Researcher: A phenylalanine on one strand of our target, a DUF4242 domain-containing protein, lies among the hydrophobic side chains of the binding site.

The target sequence is: MPHVLAKLKNVPLETIKAILEKDKAFHASQGMYLEYLWQNADDENEVQFLFKIDNLDKTKALIHKLHTDALVQDLNANLPEMTYLK

The starting nanobody is: QVKLEESGGGSVQAGGSLRLSCAASGHTFYIIDMGWFRQVPGKEREGVARISADTGKTWYADSVRDRFTISQDNAKNTVYLQMNSLKLEDTAIYYCTLILAGKPGFIVLKNVWGQGTQVTVSS

Co-folded model of the target and the binder:
């Protein structure tokens, strides 16, 4: 079952929790389902979160496009580092 | 496109109080989180207090809970940190921060940081 692990720095846990809850329906529409949200035990301003995903290639393409578009608009966008797992 | 201007820092004796202010100017569309971090030289930045722009819900680090109060004036795009009962360990550079939301559906954020203001607590 494919998954993607996101790591995001310089963001408080509660902020990411609120965003993930607000965006739950959109994630589901793209075949992404949040399973876990963690705070780094050694850096309270780093969070990691795990999605179960329906389609690895589709999700890679979607995230690649979104991240590329964000960097075109703002070279300093704060984007999660994505690790794809199968 | 967004600038942060911090004020209110300085020197105070232990047990005293200071109030920090941070005013945002420029384009502040989609602010979702406002807050304060602090840094002691040679150590990593640590979060101090945060407030949700939408709900006003607050968070405080355990080390400052019940001594510090964060508040906001959204009409002026300003956040305040009231620091009471200051301790020697509160000595640090305090940075105002904003988190701006990117596109809905994925985490695309922009962190904006102030220049920092020194707070020094002496015995």
């Amino acid at each position: 079952m494919p998954h993607v692990l996101a790591k995001l720095k310089n963001v408080p846990l509660e902020t990411i929790k609120a965003i993930l809850e607000k965006d739950k329906a959109f994630h589901a529409s793209q075949g992404m389902y949040l399973e876990y949200l963690w705070q780094n035990a050694d850096d309270e301003n780093e969070v990691q979160f795990l999605f179960k995903i329906d389609n690895l290639d589709k999700t890679k393409a979607l995230i690649h496009k979104l991240h590329t578009d964000a960097l075109v608009q703002d070279l300093n966008a704060n984007l999660p580092e994505m690790t794809y797992l199968k | 496109q967004v600038k942060l201007e911090e004020s209110g820092g300085g020197s105070v004796q232990a047990g005293g109080s200071l109030r920090l202010s941070c005013a945002a100017s420029g384009h502040t569309f989609y602010i979702i989180d406002m807050g304060w971090f602090r840094q002691v030289p040679g150590k990593e930045r640590e979060g101090v207090a945060r407030i949700s722009a939408d709900t006003g819900k607050t968070w405080y680090a355990d080390s400052v809970r019940d001594r510090f109060t964060i508040s906001q004036d959204n009409a002026k795009n300003t956040v305040y940190l009231q620091m009471n009962s200051l301790k020697l360990e509160d000595t640090a550079i305090y940075y105002c921060t904003l988190i701006l939301a990117g596109k809905p559906g994925f985490i695309v954020l922009k962190n904006v940081w102030g220049q920092g203001t020194q707070v020094t607590v002496s015995s």

That phenylalanine is F49. How does the binder meet it?

Modeller: Through I107 in CDR3, numbering each chain sequentially rather than by an antibody scheme. All structures and binding outcomes here are computed, not measured.

Researcher: Take the starting binder as the reference and make the swaps D54V, F106L, L109H and N111S. D54 has no steady contact, F106 rests against target F26 and L66, and L109 and N111 hydrogen-bond to target N78. Is this design predicted to hold on as well as before?

Modeller: No, less well. No reliable pose emerges, so the cause is uncertain, though L109H puts a polar ring where leucine meets target V11.

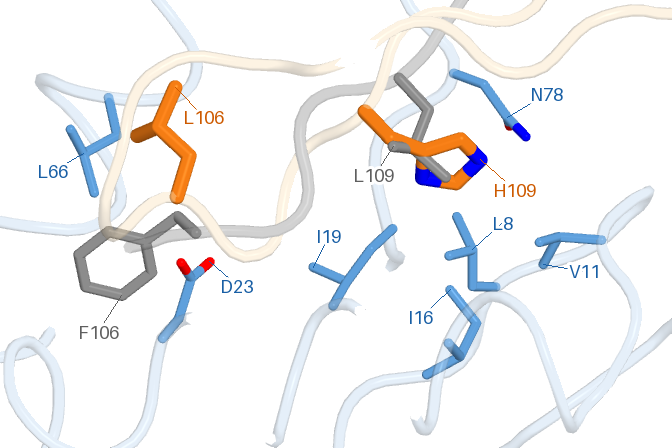
L109H and F106L near target V11, L66 and N78, with old side chains gray, new ones orange and target residues blue. Here and below, any dashes link polar atoms that lie close in one sampled model; the text counts only contacts that most of the models share.

Researcher: Consider A53V, I99V, G102S and K103R. I99 leans on target V11, K103 grazes target D69, and the others lack steady partners. Gain, loss or no change?

Modeller: A predicted loss, with no dependable structure. Shortening I99 may loosen its contact, but no swap is isolated.

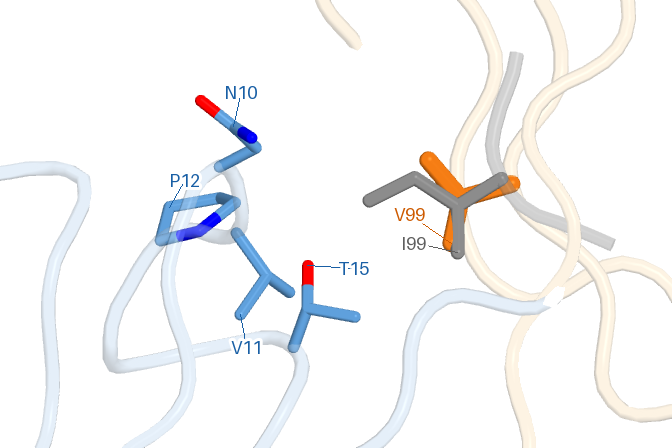
I99V beside target N10, V11, P12 and T15.

Researcher: K57 brushes target E14, and the G105 backbone hydrogen-bonds to target D23 and H27. Are K57D and G105D predicted to strengthen or weaken binding?

Modeller: To weaken it. The placement is uncertain, but both add negative charge near acidic target residues, so repulsion is plausible.

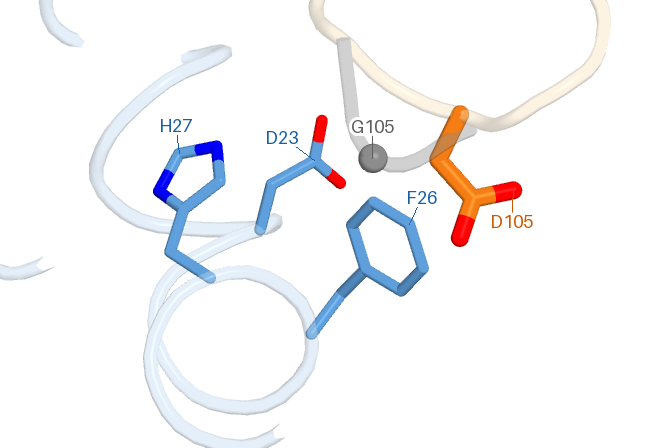
G105D beside target D23, F26 and H27.

Researcher: Now R50Q, W59I, F106M and L109M. R50 lies against target P12, W59 skims target E44, and F106 and L109 make hydrophobic contacts. Does this compromise binding?

Modeller: Yes, in the prediction. No clear pose explains it, though flexible methionines may fit less snugly.

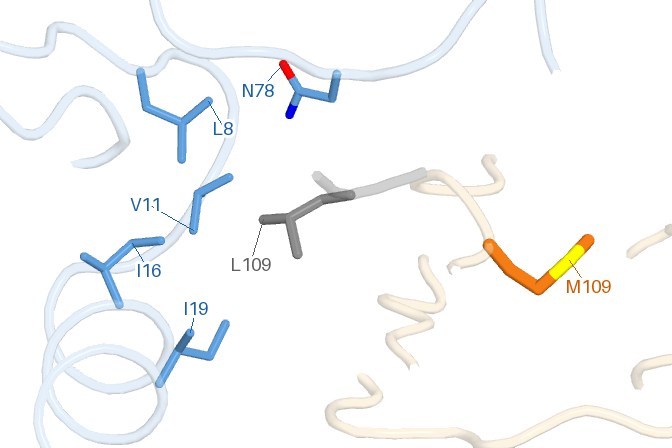
L109M, laid onto the reference pose, near target L8, V11 and N78.

Researcher: D33 hydrogen-bonds to target T15, and L109 touches target V11. Do D33S and L109I reduce the binder's hold?

Modeller: Yes, the predicted hold is reduced. Serine may be too short for that hydrogen bond, but the geometry is unresolved. The starting design remains the reference.

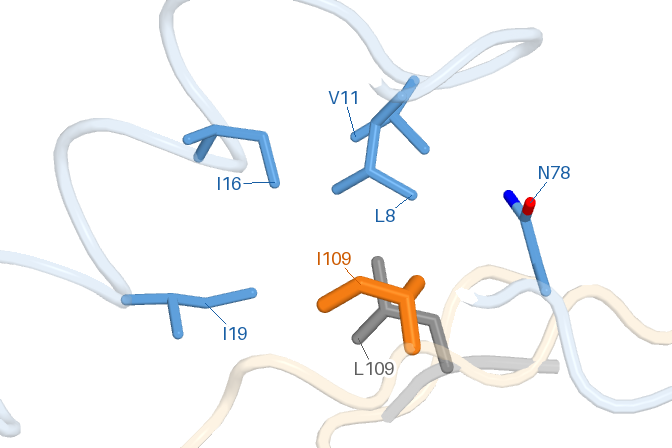
L109I among target L8, V11, I16, I19 and N78.

Researcher: Try G102K and I107F. G102 has no steady partner, while I107 meets target I19, F49 and P80. Does the design hold on as well as before?

Modeller: Yes, and it is predicted to hold far better. F107 keeps those partners and adds target L8, I16 and L20, while K102 forms a salt bridge with target D74. The ring probably fills the hydrophobic pocket more completely, although either swap could drive the gain. Both carry forward into the new reference.

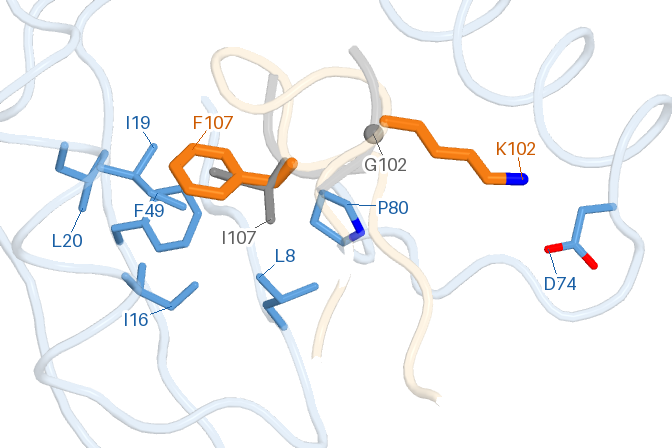
I107F and G102K with target L8, I16, L20, F49 and D74.

Researcher: Next are I32V, D33Y and L109R. I32 and D33 contact target T15, and L109 now touches target L8 while pairing backbones with target N78. Gain, loss or no change?

Modeller: A large predicted loss, without a trustworthy pose. Arginine's charge probably suits that hydrophobic spot poorly, and tyrosine may forfeit the hydrogen bond to target T15.

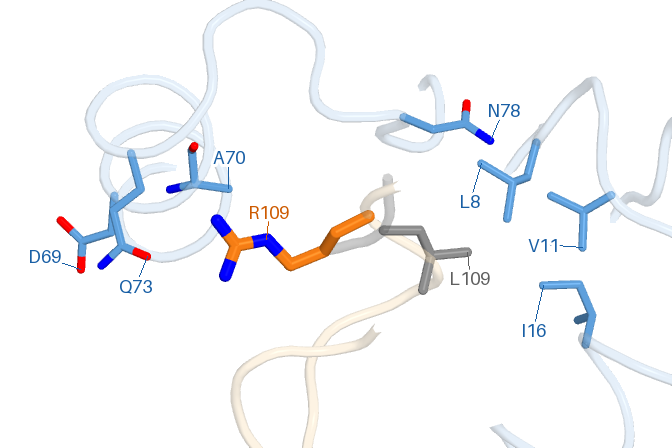
L109R with target L8, V11, I16 and N78.

Researcher: What about D33E, K57S, K103P and F107M? D33 bonds to target T15, K57 pairs with target E14, K103 rests on target L66, and F107 fills the pocket. Stronger or weaker?

Modeller: Predicted binding is much weaker, and the binder's position is unclear. Losing the pocket ring and the K57 salt bridge are plausible causes.

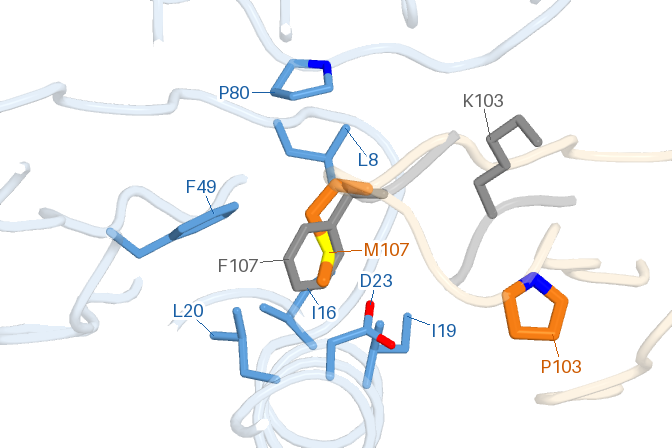
F107M and K103P with target I19, L20, D23 and F49.

Researcher: I32F, F107G and K110R alter a contact with target T15, the pocket residue and a salt bridge to target D74, respectively. Do they compromise binding?

Modeller: Yes, severely, by prediction. There is no settled pose, but glycine would presumably leave the pocket empty.

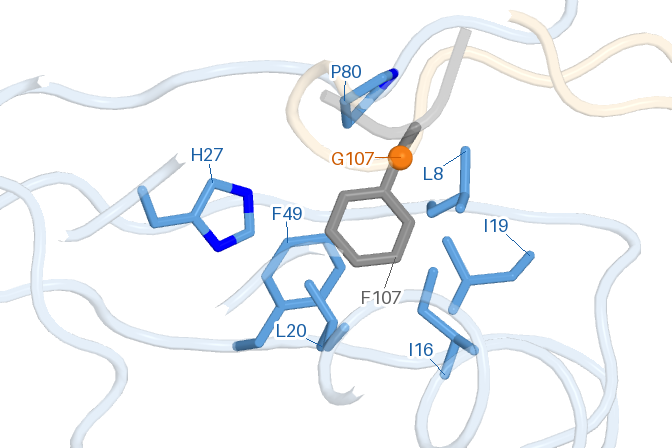
F107G amid target L8, I16, I19, L20 and F49.

Researcher: Take D33Y, K110M and N111T. D33 hydrogen-bonds to target T15, K110 pairs with target D74, and N111 bonds to target N10 and N78. Is the hold reduced?

Modeller: Yes, the computed hold drops sharply. Y33 only rests on target P12, and M110 and T111 scarcely reach the target. All those polar bonds disappear, which probably explains the drop.

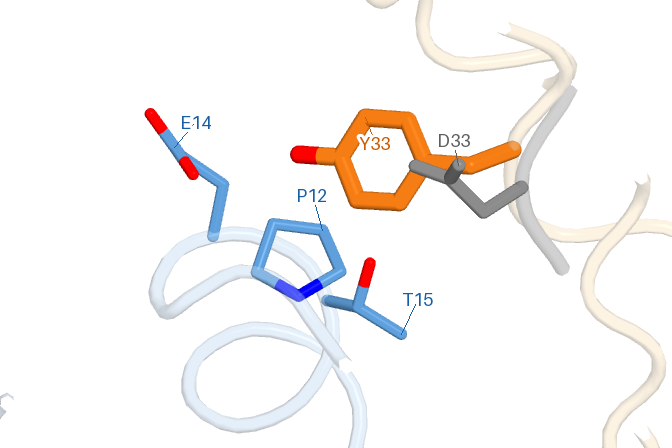
D33Y beside target P12, E14 and T15.

Researcher: Now D33N, S52D and F106W. D33 bonds to target T15, S52 grazes it, and F106 sits against target F26, Q30, L62, I63 and L66. Does this design hold on as well?

Modeller: Yes, about as well in the prediction, so the reference stays. N33 keeps the hydrogen bond, D52 makes only glancing contacts, and W106 adds target M32. This suggests that position 33 needs no charge and that 106 has room for a larger ring.

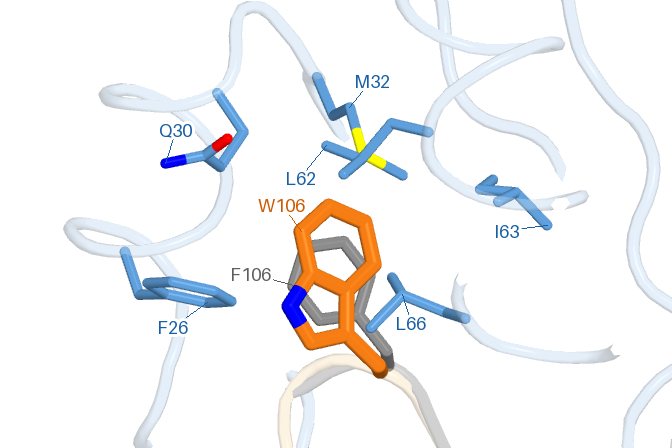
F106W against target F26, Q30, M32, L62, I63 and L66.

Researcher: Consider I99R, F107A, L109E and N111D. I99 touches target V11, F107 and L109 share target L8, and N111 bonds to target N10 and N78. Gain, loss or no change?

Modeller: A large predicted loss, with no convincing pose. Removing the ring while adding charges beside a hydrophobic surface is the likely problem.

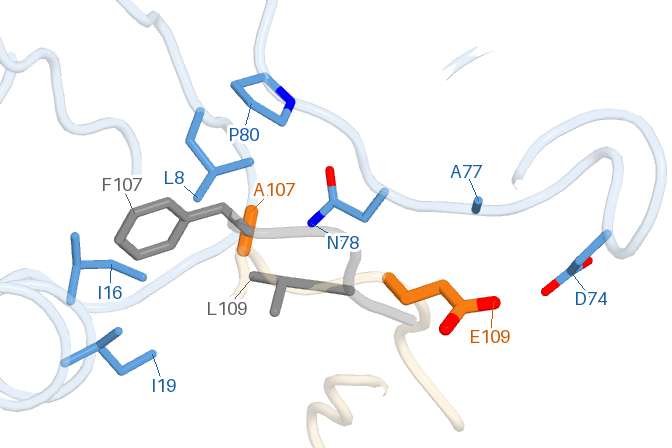
F107A and L109E, laid onto the reference pose, near target L8, I19, D74 and N78.

Researcher: F29 and A101 lack steady contacts, and S52 just brushes target T15. Do F29W, S52L and A101F strengthen or weaken binding?

Modeller: They are predicted to strengthen it, and this becomes the reference. W29 hydrogen-bonds to target Q73, L52 lies against target E14 and T15, and F101 covers target I19. The broader footprint apparently outweighs losses elsewhere, including the G105 bond to target H27, though no single swap can take the credit.

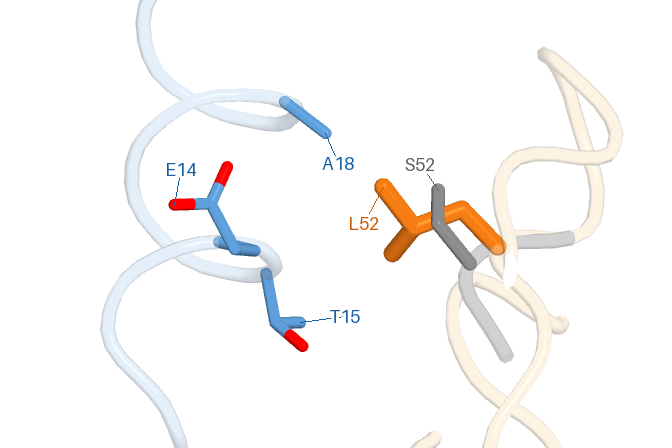
S52L beside target E14, T15 and A18.

Researcher: In this reference, D54 pairs with target K22, K102 and V108 touch target A70, and G105 skims target D23, F26 and L66. Do D54Q, K102T, G105W and V108K compromise binding?

Modeller: Yes, predicted binding falls steeply, and no pose is reliable. Crowding at 105, a buried charge at 108 or the missing salt bridge could each contribute.

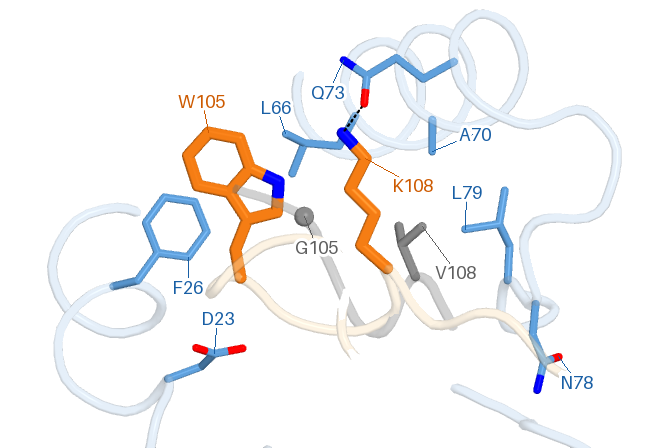
V108K and G105W with target D23, F26, L66, A70 and L79.

Researcher: Try D33E, K103P, P104G and L109V. D33 bonds to target T15, K103 now pairs with target D23, P104 rests on target L66, and L109 meets target L8, V11 and N78. Is the hold reduced?

Modeller: No, the predicted hold becomes firmer, and all four swaps enter the reference. The salt bridge to target D23 goes, but the G104 backbone hydrogen-bonds there instead. E33 still bonds to target T15, and V109 keeps the backbone pairing with target N78. Shifting the proline may reshape the loop favorably. D33E and K103P also appear in the weaker F107M design, so a losing combination need not condemn each member.

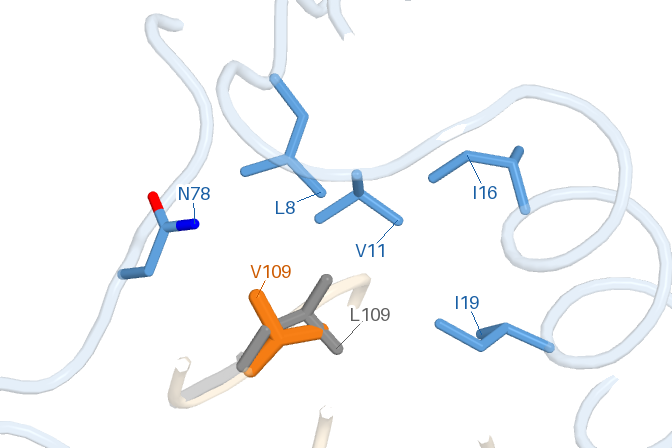
L109V among target L8, V11, I16, I19 and N78.

Researcher: R50 lies on target P12, and G104 has that backbone bond. With R50Y and G104W, does the design hold on as well?

Modeller: Yes, predicted binding is about equal, and the reference stands. Y50 adds target E14, and W104 keeps the bond while reaching target F26. V109 loses target L8, perhaps offsetting those additions.

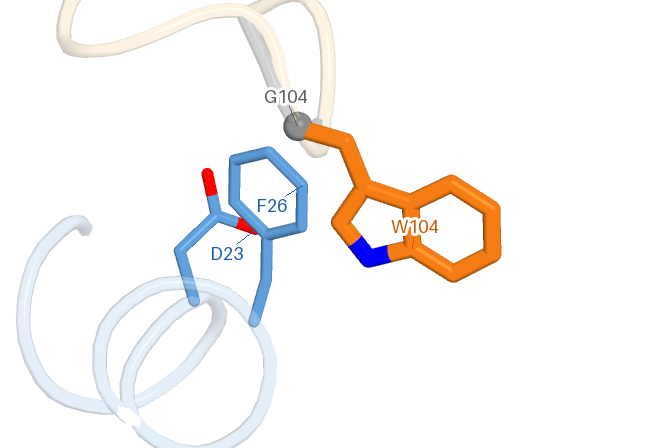
G104W beside target D23 and F26.

Researcher: Take L52R, F106L and K110M. L52 touches target E14 and T15, F106 now nestles against target H27, M32, F49, F51, I63 and M82, and K110 pairs with target D74. Gain, loss or no change?

Modeller: A large predicted loss. R52 hardly makes contact, M110 cannot form the salt bridge, and L106 sits by target F26 and L66, no longer reaching target F49 or F51. Any of these could be responsible.

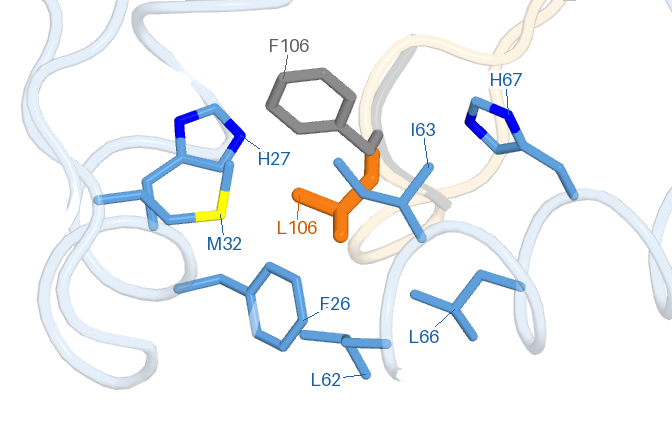
F106L with target F26, H27, M32, I63 and L66.

Researcher: Which design is best overall?

Modeller: The one carrying F29W, D33E, S52L, A101F, G102K, K103P, P104G, I107F and L109V. It is predicted to bind far better than the start, with a confidently modelled interface.

Its sequence is: QVKLEESGGGSVQAGGSLRLSCAASGHTWYIIEMGWFRQVPGKEREGVARILADTGKTWYADSVRDRFTISQDNAKNTVYLQMNSLKLEDTAIYYCTLILFKPGGFFVVKNVWGQGTQVTVSS

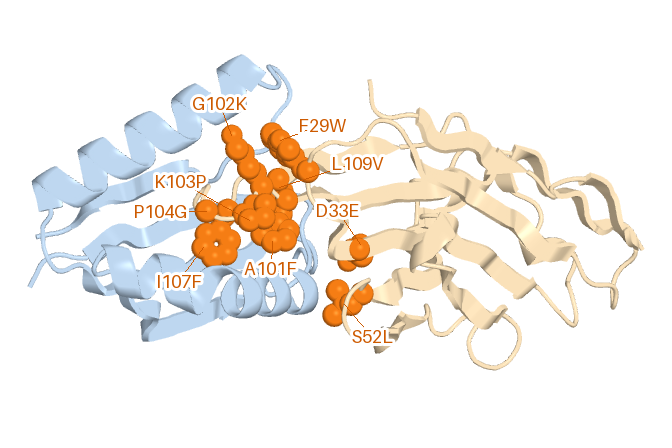
The whole final complex, target pale blue and binder pale orange, with side chains that differ from the start as orange spheres.

Researcher: What does this target want from a binder?

Modeller: The predictions favor aromatic rings at binder positions 106 and 107, filling the hydrophobic pocket around target F49, followed by nonpolar residues such as valine at 108 and 109. Polar anchors surround that core: the 104 backbone to target D23, the 109 backbone to target N78, K110 to target D74, and N111 to target N10 and N78. At 33, aspartate, asparagine or glutamate can hydrogen-bond to target T15.

At the rim, they favor larger hydrophobic side chains at 29, 52 and 101 together, with binder D54 and K57 opposite target K22 and E14. Because the swaps come in groups, the cautions are inferences: avoid shrinking the pocket rings, adding charge at 108 or 109, replacing glycine at 105, or stripping away the polar anchors.